# Side-chain swaps in an antibody Fv against a staphylococcal regulator

The target was a helix-turn-helix transcriptional regulator from Staphylococcus.

Target sequence: MSEVIVKKEPVTLKVLRAKHNYTQAQAGAKVGVSGDVWHNWEKGKTFPNIPQLQRIEKEYDVTYNDIIFLTNNNG

Starting antibody Fv, numbered sequentially along each chain: VH: QVQLQQPGAEVVKPGASVRLSCKASGYTFTYAAINWVKQRPGQGLEWIGNIWPSNGNTNHNEKFKSKATLTADTSSSTAYMQLSSLTSDDSAVYYCARSRFPLLGLDYWGQGTTLTVSS VL: DVQMTQSPASLSVSVGETVTITCRASENIKGYVAWYQQKQGKSPQLLVYAASRLAAGVPSRFSGSGSGTQYSLKINSLQSEDFGSYYCQHTSTVSGTFGSGTKLEIK

A model of the two together, with the target as the first chain:
């Protein structure tokens, strides 16, 4: 559906996963990664690379502006 | 709407210190870094450093490590850069800019503060 | 730190022409490149992130490309509002090295 996107509150990866009723393993599988990789993204230990971010956007119907990345690298 | 507000101008004397401010609004301040960028006339953009307000951690361009001190006040959603021992070489426009994570770059910029170090 | 070598330093072109600006990194930076436009007297604005993705509101005449150590910004069919300075940046959580800039001037 090609429409003007109504601005919405950004969400964490954990919240995005919970909206789909996915486990971390299921969420990871949708974008070609393990549940442990998805877990580390949720914790901010690692980040998606460019292809992985594109898969998240496609499979979860979001843009990067809709996602909050919580990071251990908060300094 | 994300905004980074900076004072437009500061005039200071050589040898003094100045603290430049960057007030953030329109997002959760602790979810992103504030970056500081210098631009002198006839020169490009120089990255000074960043601060992660969630824990106060800072990173500096080595050139600026002794010149600039970066702090943040999460209660007021304001980042600060103190520049010390000012000389005419410090006269420049100083921008603050937000980064959320490495792929996204500096997605929002303040209007910049023009610092004039005048003898 | 990664060094970013940007070229050309300046370019004199006419409205309607196509421009390519290049940036070379001192090591493989895996697409962690952003491009900025700075119009005279204004703050920089993000044009491109992740090497090739347009920021919101950026006209489609702008495009980014590249991989490894070589990256480019292309402006098709230049408009009068496109004159100004352009910068590449290696993006990182711990640094943010800029290229030296390209001044795009009217011919």

However plausible, all structures and binding effects described here were predicted, not measured.

## Trial 1: Heavy-chain N57T

The heavy-chain swap N57T, in CDR-H2, left predicted affinity about the same. Asn57 had only grazed Asn74 and Gly75 at the target's C-terminus, and threonine made no lasting contact, so there was apparently little to lose. The starting design remained the parent, the best design so far and the base for the next swap.

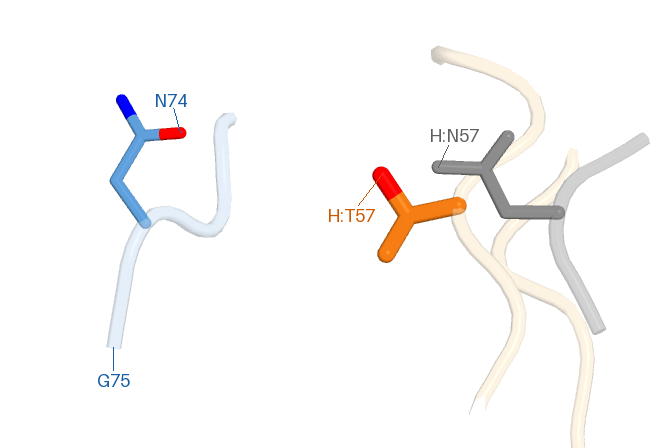
Heavy-chain N57T near target Asn74 and Gly75, with the old side chain in gray, the new one in orange and target residues in blue. Throughout, dashed lines are the polar contacts of just the one model drawn; the text goes by what most predictions agree on, which may be fewer bonds.

## Trial 2: Heavy-chain N57S

With N57S at the same heavy-chain position, the modelled interaction was essentially unchanged. Serine, like threonine, gave up the faint contact with target Asn74 and Gly75. The two results suggested that the asparagine amide contributed little, and the parent was retained.

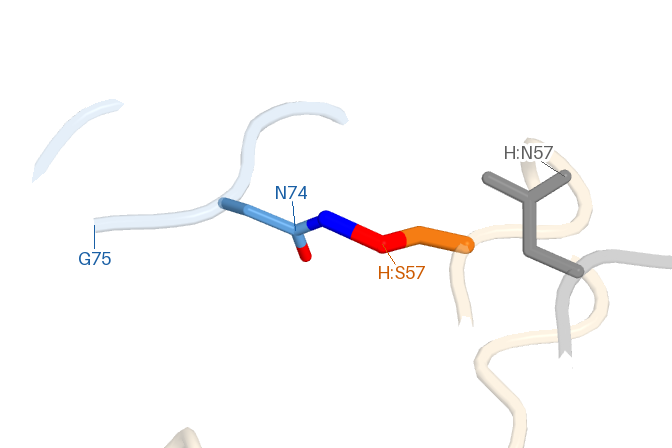
Heavy-chain N57S near target Asn74 and Gly75.

## Trial 3: Heavy-chain W52T

The CDR-H2 swap W52T was predicted to boost binding. Despite its bulk, heavy-chain Trp52 had only brushed target Thr71 and Asn74. Threonine made no steady contact itself, but the pose shifted: heavy-chain Ser54 now hydrogen-bonded to the backbone of target Thr71 and rested against Asn72, while heavy-chain Tyr31 lost its contact with target Leu70.

The benefit was probably indirect, with removal of a large, poorly engaged ring letting a neighbor reach the target's tail. This design became the parent.

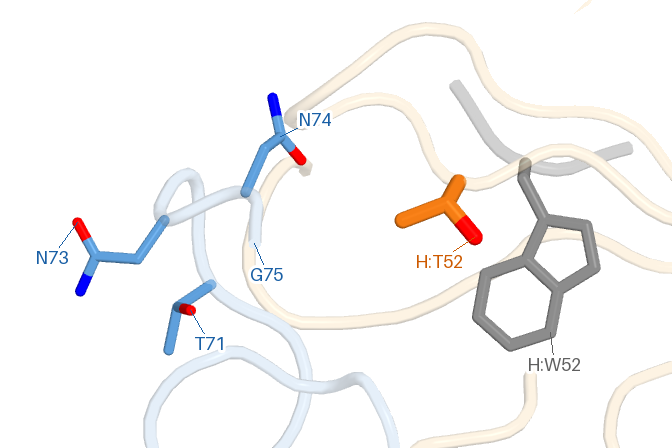
Heavy-chain W52T with target Thr71, Asn73, Asn74 and Gly75.

## Trial 4: Heavy-chain N55E and light-chain R53K

Pairing heavy-chain N55E in CDR-H2 with light-chain R53K in CDR-L2 lowered predicted affinity. Heavy-chain Asn55 had skimmed target Thr71 and Asn74, whereas glutamate lay against target Asn73 and hydrogen-bonded to its backbone and side chain. Light-chain Arg53, however, had formed a salt bridge with target Glu57, and lysine merely grazed target Gln54.

Lysine kept the charge but lacked arginine's reach and broad guanidinium group. The lost bridge may have outweighed the new bonds, although the trial could not separate the two swaps. Neither was kept.

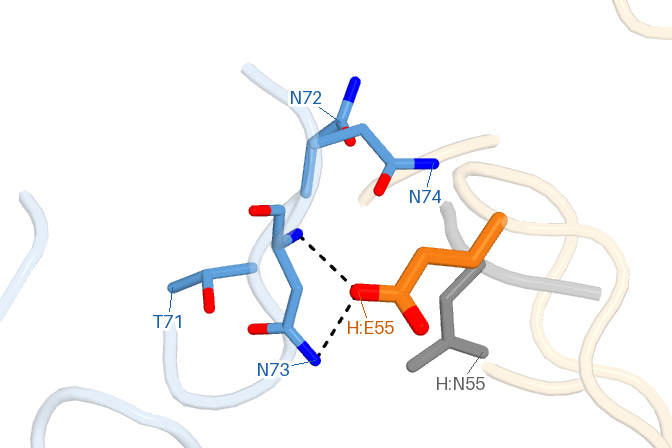
Heavy-chain N55E beside target Thr71, Asn72, Asn73 and Asn74.

## Trial 5: Heavy-chain S54R and R100Y

A design carrying heavy-chain S54R in CDR-H2 and R100Y in CDR-H3 underperformed the parent in silico. Arg54 preserved serine's contacts with target Thr71 and Asn72 and added packing against Thr71. Heavy-chain Arg100 had hydrogen-bonded to target Asn65 and to the backbone of Tyr64 and Ile67. Tyrosine lay against these residues but kept only the bond to Ile67.

The pose moved, bringing new packing against target Pro48, Ile50 and Leu53 and breaking a hydrogen bond between light-chain Tyr49 and target Tyr64. Extra packing seemingly did not repay the lost polar contacts, though neither swap could be blamed alone. Both were dropped.

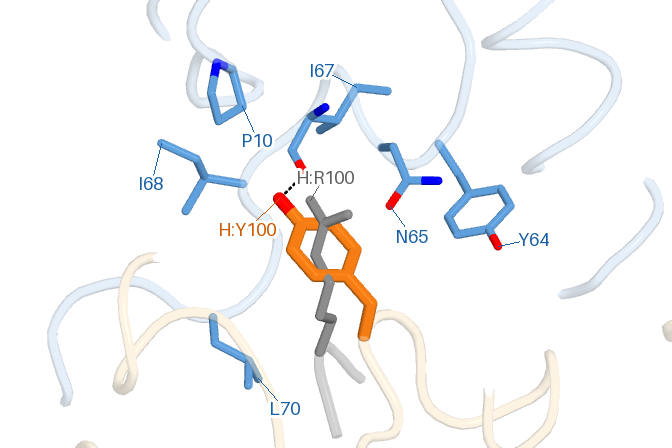
Heavy-chain R100Y among target residues including Tyr64, Asn65 and Ile67.

## Trial 6: Heavy-chain F101P and light-chain Y32P

When heavy-chain F101P in CDR-H3 was combined with light-chain Y32P in CDR-L1, the modelled interaction got much stronger. Heavy-chain Phe101 had rested on target Phe47 and Phe69, and proline kept both while also reaching Leu70. Light-chain position 32 stayed peripheral, trading faint contacts with target Phe47, Pro48 and Asn49 for an equally faint one with Ile50.

In the shifted pose, heavy-chain Thr52 met target Leu70, and heavy-chain Arg100 packed against target Tyr64 and bonded to it through its own backbone. Heavy-chain Ser54 released target Thr71 and Asn72, and heavy-chain Pro102 left target Phe47.

Proline restricts the backbone and fits well against aromatic rings, so it may have held CDR-H3 in a shape suited to this hydrophobic patch. The gain could only be assigned to the pair, and both swaps entered the new parent.

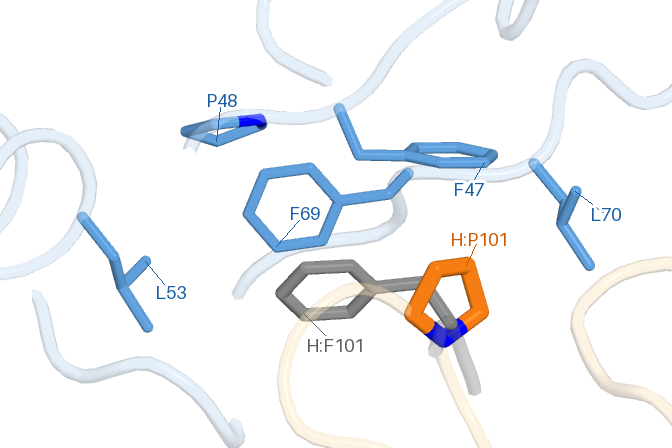
Heavy-chain F101P with target Phe47, Pro48, Leu53, Phe69 and Leu70.

## Trial 7: Heavy-chain T30G

Predicted affinity held steady after the heavy-chain swap T30G in CDR-H1. Thr30 had packed against target Asn72 and hydrogen-bonded to it, while glycine only brushed target Leu70. Heavy-chain Pro101 also lost contact with target Phe69. A hydrogen bond to a presumably mobile tail may have been worth little, since water can take its place. The parent stood.

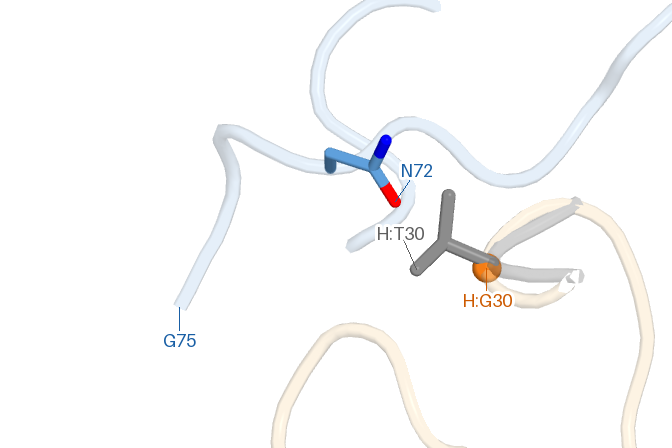
Heavy-chain T30G near target Asn72 and Gly75.

## Trial 8: Heavy-chain R100H

Heavy-chain R100H, in CDR-H3, was predicted to diminish binding sharply. Arg100 had lain against target Tyr64 and formed a hydrogen-bond network with Tyr64, Asn65 and Ile67. Histidine scarcely reached the last two, and heavy-chain Pro102 lost its contact with target Tyr64. Shorter and mostly uncharged, histidine probably could not present donors where arginine had. The swap was discarded.

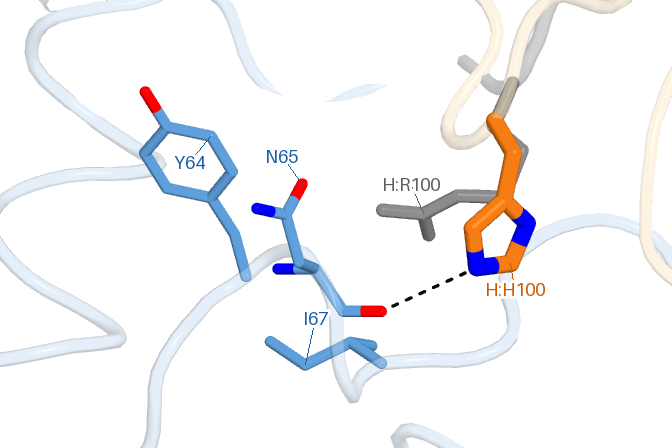
Heavy-chain R100H beside target Tyr64, Asn65 and Ile67.

## Trial 9: Light-chain Y49V

The light-chain framework swap Y49V roughly matched the parent in silico. Tyr49 had leaned on target Tyr64, and valine made no stable contact. Because CDR-H3 also engaged that target ring, the framework's contribution may have been redundant. The parent kept its tyrosine.

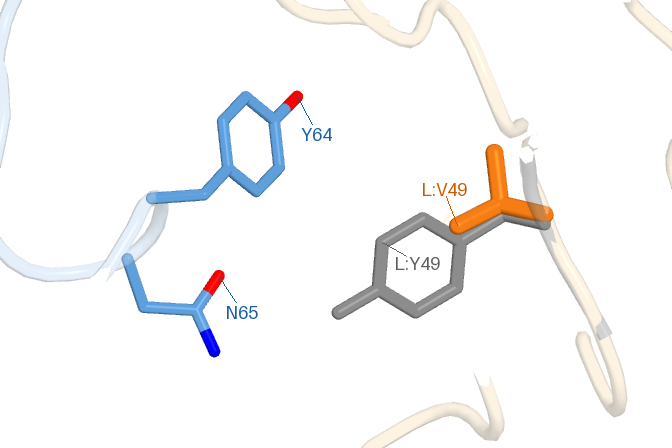
Light-chain Y49V near target Tyr64 and Asn65.

## Trial 10: Heavy-chain L104W

Predicted affinity was higher with heavy-chain L104W in CDR-H3. Leu104 had made only glancing contact with target Tyr64, whereas tryptophan settled against target Phe47. The larger indole probably turned an underused position into a productive aromatic contact. This swap was carried forward in the new parent.

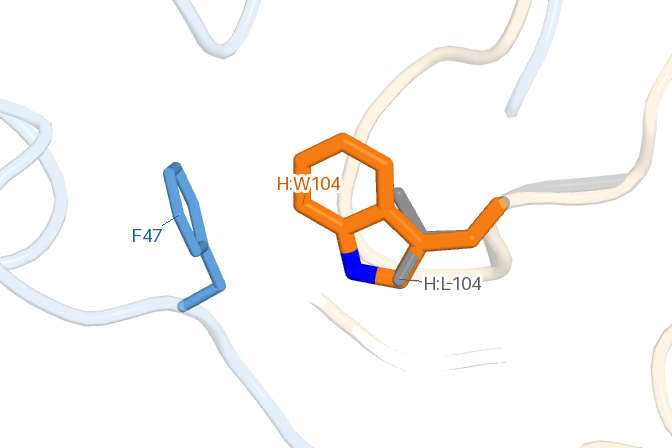
Heavy-chain L104W with target Phe47.

## Trial 11: Heavy-chain P101M

After the heavy-chain swap P101M in CDR-H3, the modelled interaction got much weaker. Methionine retained proline's contacts with target Phe47 and Phe69 but lost Leu70, and the pose changed. Heavy-chain Pro102 lost target Pro48 and gained Phe47, heavy-chain Arg100 added contacts with target Asn65, and heavy-chain Thr30 let go of target Asn72.

This single swap supported a role for proline itself. Methionine and the original phenylalanine were both hydrophobic, yet neither reached target Leu70, which suggested that loop shape mattered more than nonpolar bulk. Proline stayed.

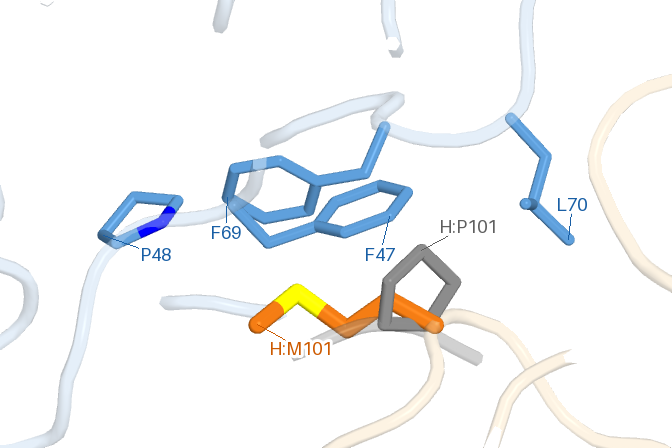
Heavy-chain P101M with target Phe47, Pro48, Phe69 and Leu70.

## Trial 12: Heavy-chain R100Y

Made alone in CDR-H3, heavy-chain R100Y underperformed the parent by a wide margin in silico. Arginine's network with target Tyr64, Asn65 and Ile67 gave way to a slight touch on Tyr64, and heavy-chain Thr30 lost target Asn72. A rigid ring bearing one hydroxyl apparently could not replace a flexible chain tipped with several donors. The parent was unchanged.

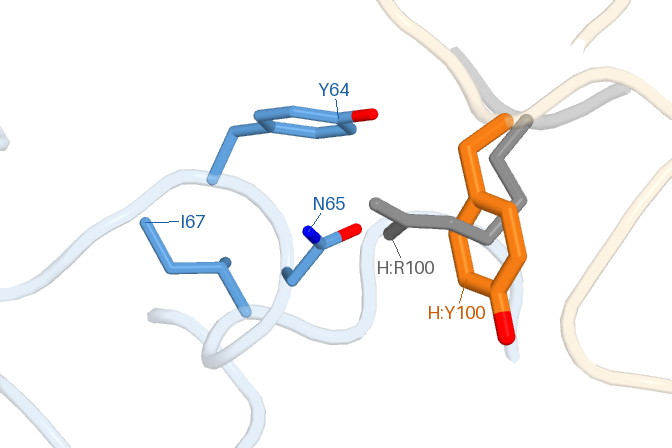
Heavy-chain R100Y beside target Tyr64, Asn65 and Ile67.

## Trial 13: Heavy-chain R100F and light-chain Y49T

Together, heavy-chain R100F in CDR-H3 and light-chain Y49T in the framework gave far lower predicted affinity. Both original residues had contacted target Tyr64, and the arginine had also bonded to Asn65 and Ile67. The variant could not be placed reliably on the target, so its contacts were unknown.

The earlier single swaps made loss of arginine the likelier cause, especially as phenylalanine's side chain has no hydrogen-bond donor, but Y49T was never tested alone. Both swaps were rejected.

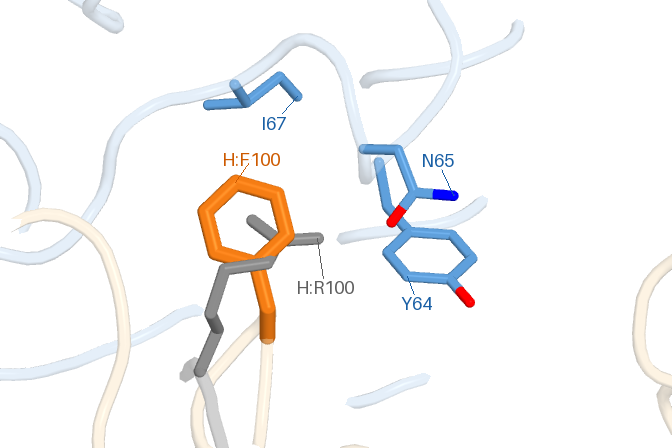
Heavy-chain R100F with target Tyr64, Asn65 and Ile67.

## Trial 14: Heavy-chain Y31I

The heavy-chain CDR-H1 swap Y31I had no clear effect on predicted binding. Isoleucine sat against target Ile68 as tyrosine had, although heavy-chain Thr30 lost its hydrogen bond to target Asn72. Nonpolar surface seemed sufficient here, whether aromatic or aliphatic. The swap was not adopted.

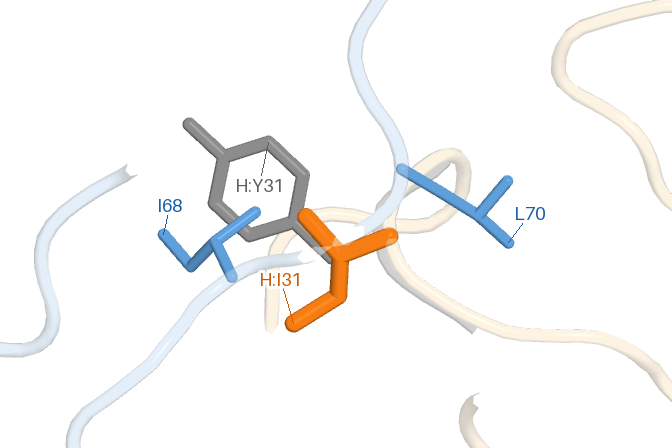
Heavy-chain Y31I near target Ile68 and Leu70.

## Trial 15: Light-chain K30R

With light-chain K30R in CDR-L1, the modelled interaction stayed about as strong as before. Lysine and arginine both just skimmed target Ile50, and heavy-chain Thr30 lost its packing against target Asn72. With no acidic partner in contact, the choice of cation probably mattered little. The parent was kept.

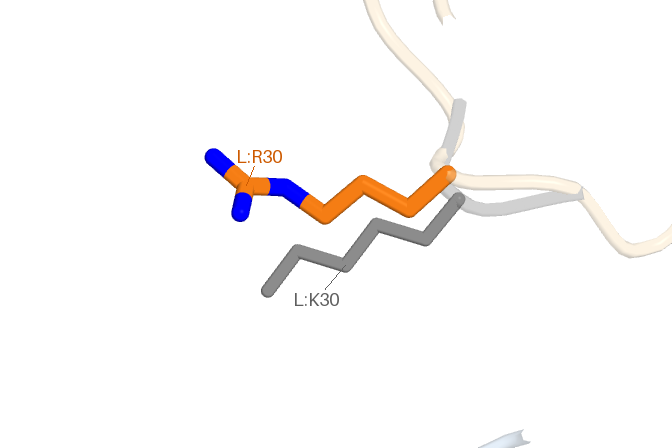
Light-chain K30R, with no target residue near enough to be drawn.

## Trial 16: Light-chain R53L

The light-chain swap R53L, in CDR-L2, was predicted to diminish binding. Arginine's salt bridge with Glu57, on a target helix, disappeared, and leucine found no steady partner. A new hydrogen bond from the backbone of heavy-chain Pro101 to target Tyr64 evidently did not compensate.

Lysine had also failed to form this bridge in trial 4, so the site appeared to need arginine's geometry as well as its charge. The parent retained arginine.

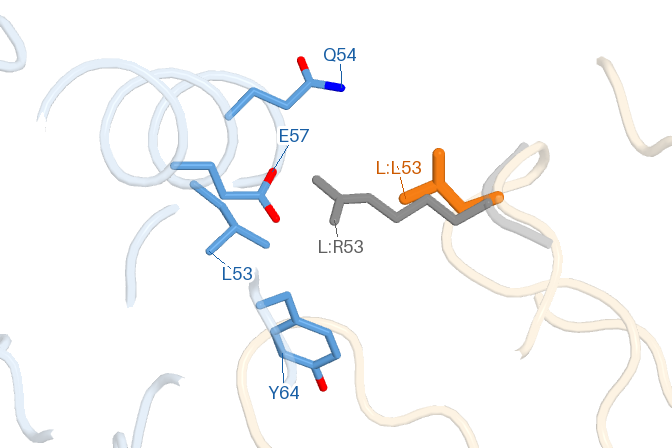
Light-chain R53L with target Leu53, Gln54, Glu57 and Tyr64.

## Trial 17: Heavy-chain L103A

Heavy-chain L103A, in CDR-H3, performed on a par with the parent in silico. Leucine had covered target Ile50, Leu53 and Tyr64, while alanine kept only Tyr64, and heavy-chain Thr30 lost its hydrogen bond to target Asn72. Meanwhile, light-chain Lys30 gained contact with target Pro51, and light-chain Thr93 with target Phe47. These gains may have offset the losses, though the contacts did not fully explain the tolerance. The parent remained in place.

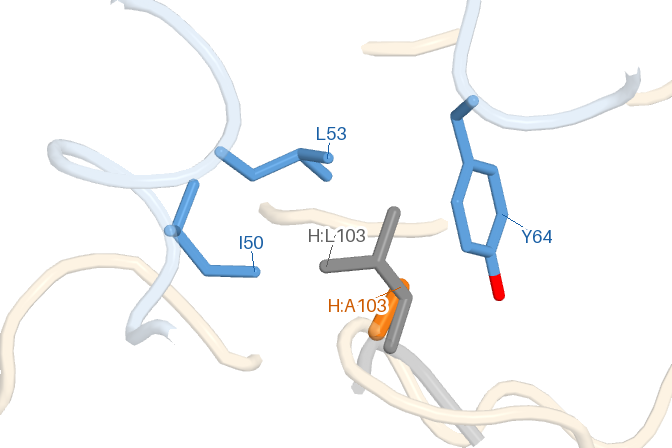
Heavy-chain L103A with target Ile50, Leu53 and Tyr64.

## The final design

The best design overall was the parent established in trial 10, carrying heavy-chain W52T, F101P and L104W and light-chain Y32P. Its predicted affinity was far higher than that of the starting Fv, and its interface was modelled with confidence.

Final sequence: VH: QVQLQQPGAEVVKPGASVRLSCKASGYTFTYAAINWVKQRPGQGLEWIGNITPSNGNTNHNEKFKSKATLTADTSSSTAYMQLSSLTSDDSAVYYCARSRPPLWGLDYWGQGTTLTVSS VL: DVQMTQSPASLSVSVGETVTITCRASENIKGPVAWYQQKQGKSPQLLVYAASRLAAGVPSRFSGSGSGTQYSLKINSLQSEDFGSYYCQHTSTVSGTFGSGTKLEIK

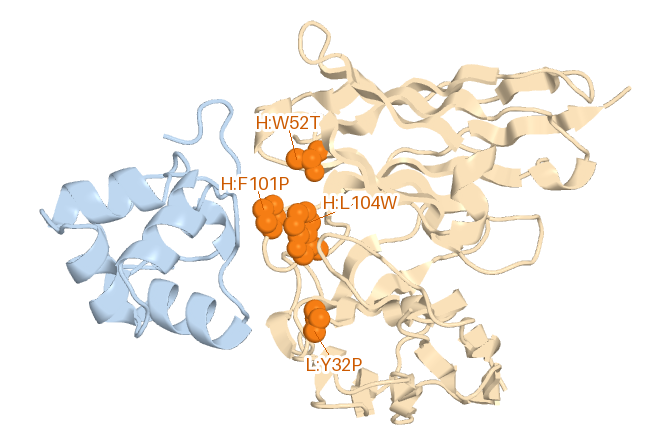
The whole final complex, with the target in pale blue, the binder in pale orange and side chains that differ from the start as orange spheres.

## What this target wants from a binder

The predictions favored a hydrophobic CDR-H3 supported by two arginines. Heavy-chain position 100 called for arginine, bonded to target Tyr64, Asn65 and Ile67, and light-chain position 53 for another, paired with target Glu57. Proline was preferred at heavy-chain position 101, against target Phe47, Phe69 and Leu70, and tryptophan at heavy-chain position 104, against target Phe47. Heavy-chain Pro102 covered target Pro48, Leu53, Tyr64 and Phe69, although no swap tested it. At heavy-chain position 52, a small threonine was favored over tryptophan. Light-chain Pro32 was retained, but its own contribution was never isolated.

Heavy-chain positions 30, 31, 57 and 103 and light-chain positions 30 and 49 tolerated the single swaps tried, without predicted gain. The models argued against putting a ring in place of heavy-chain Arg100, exchanging heavy-chain Pro101 for flexible methionine, or breaking the salt bridge to target Glu57, even when new contacts appeared elsewhere.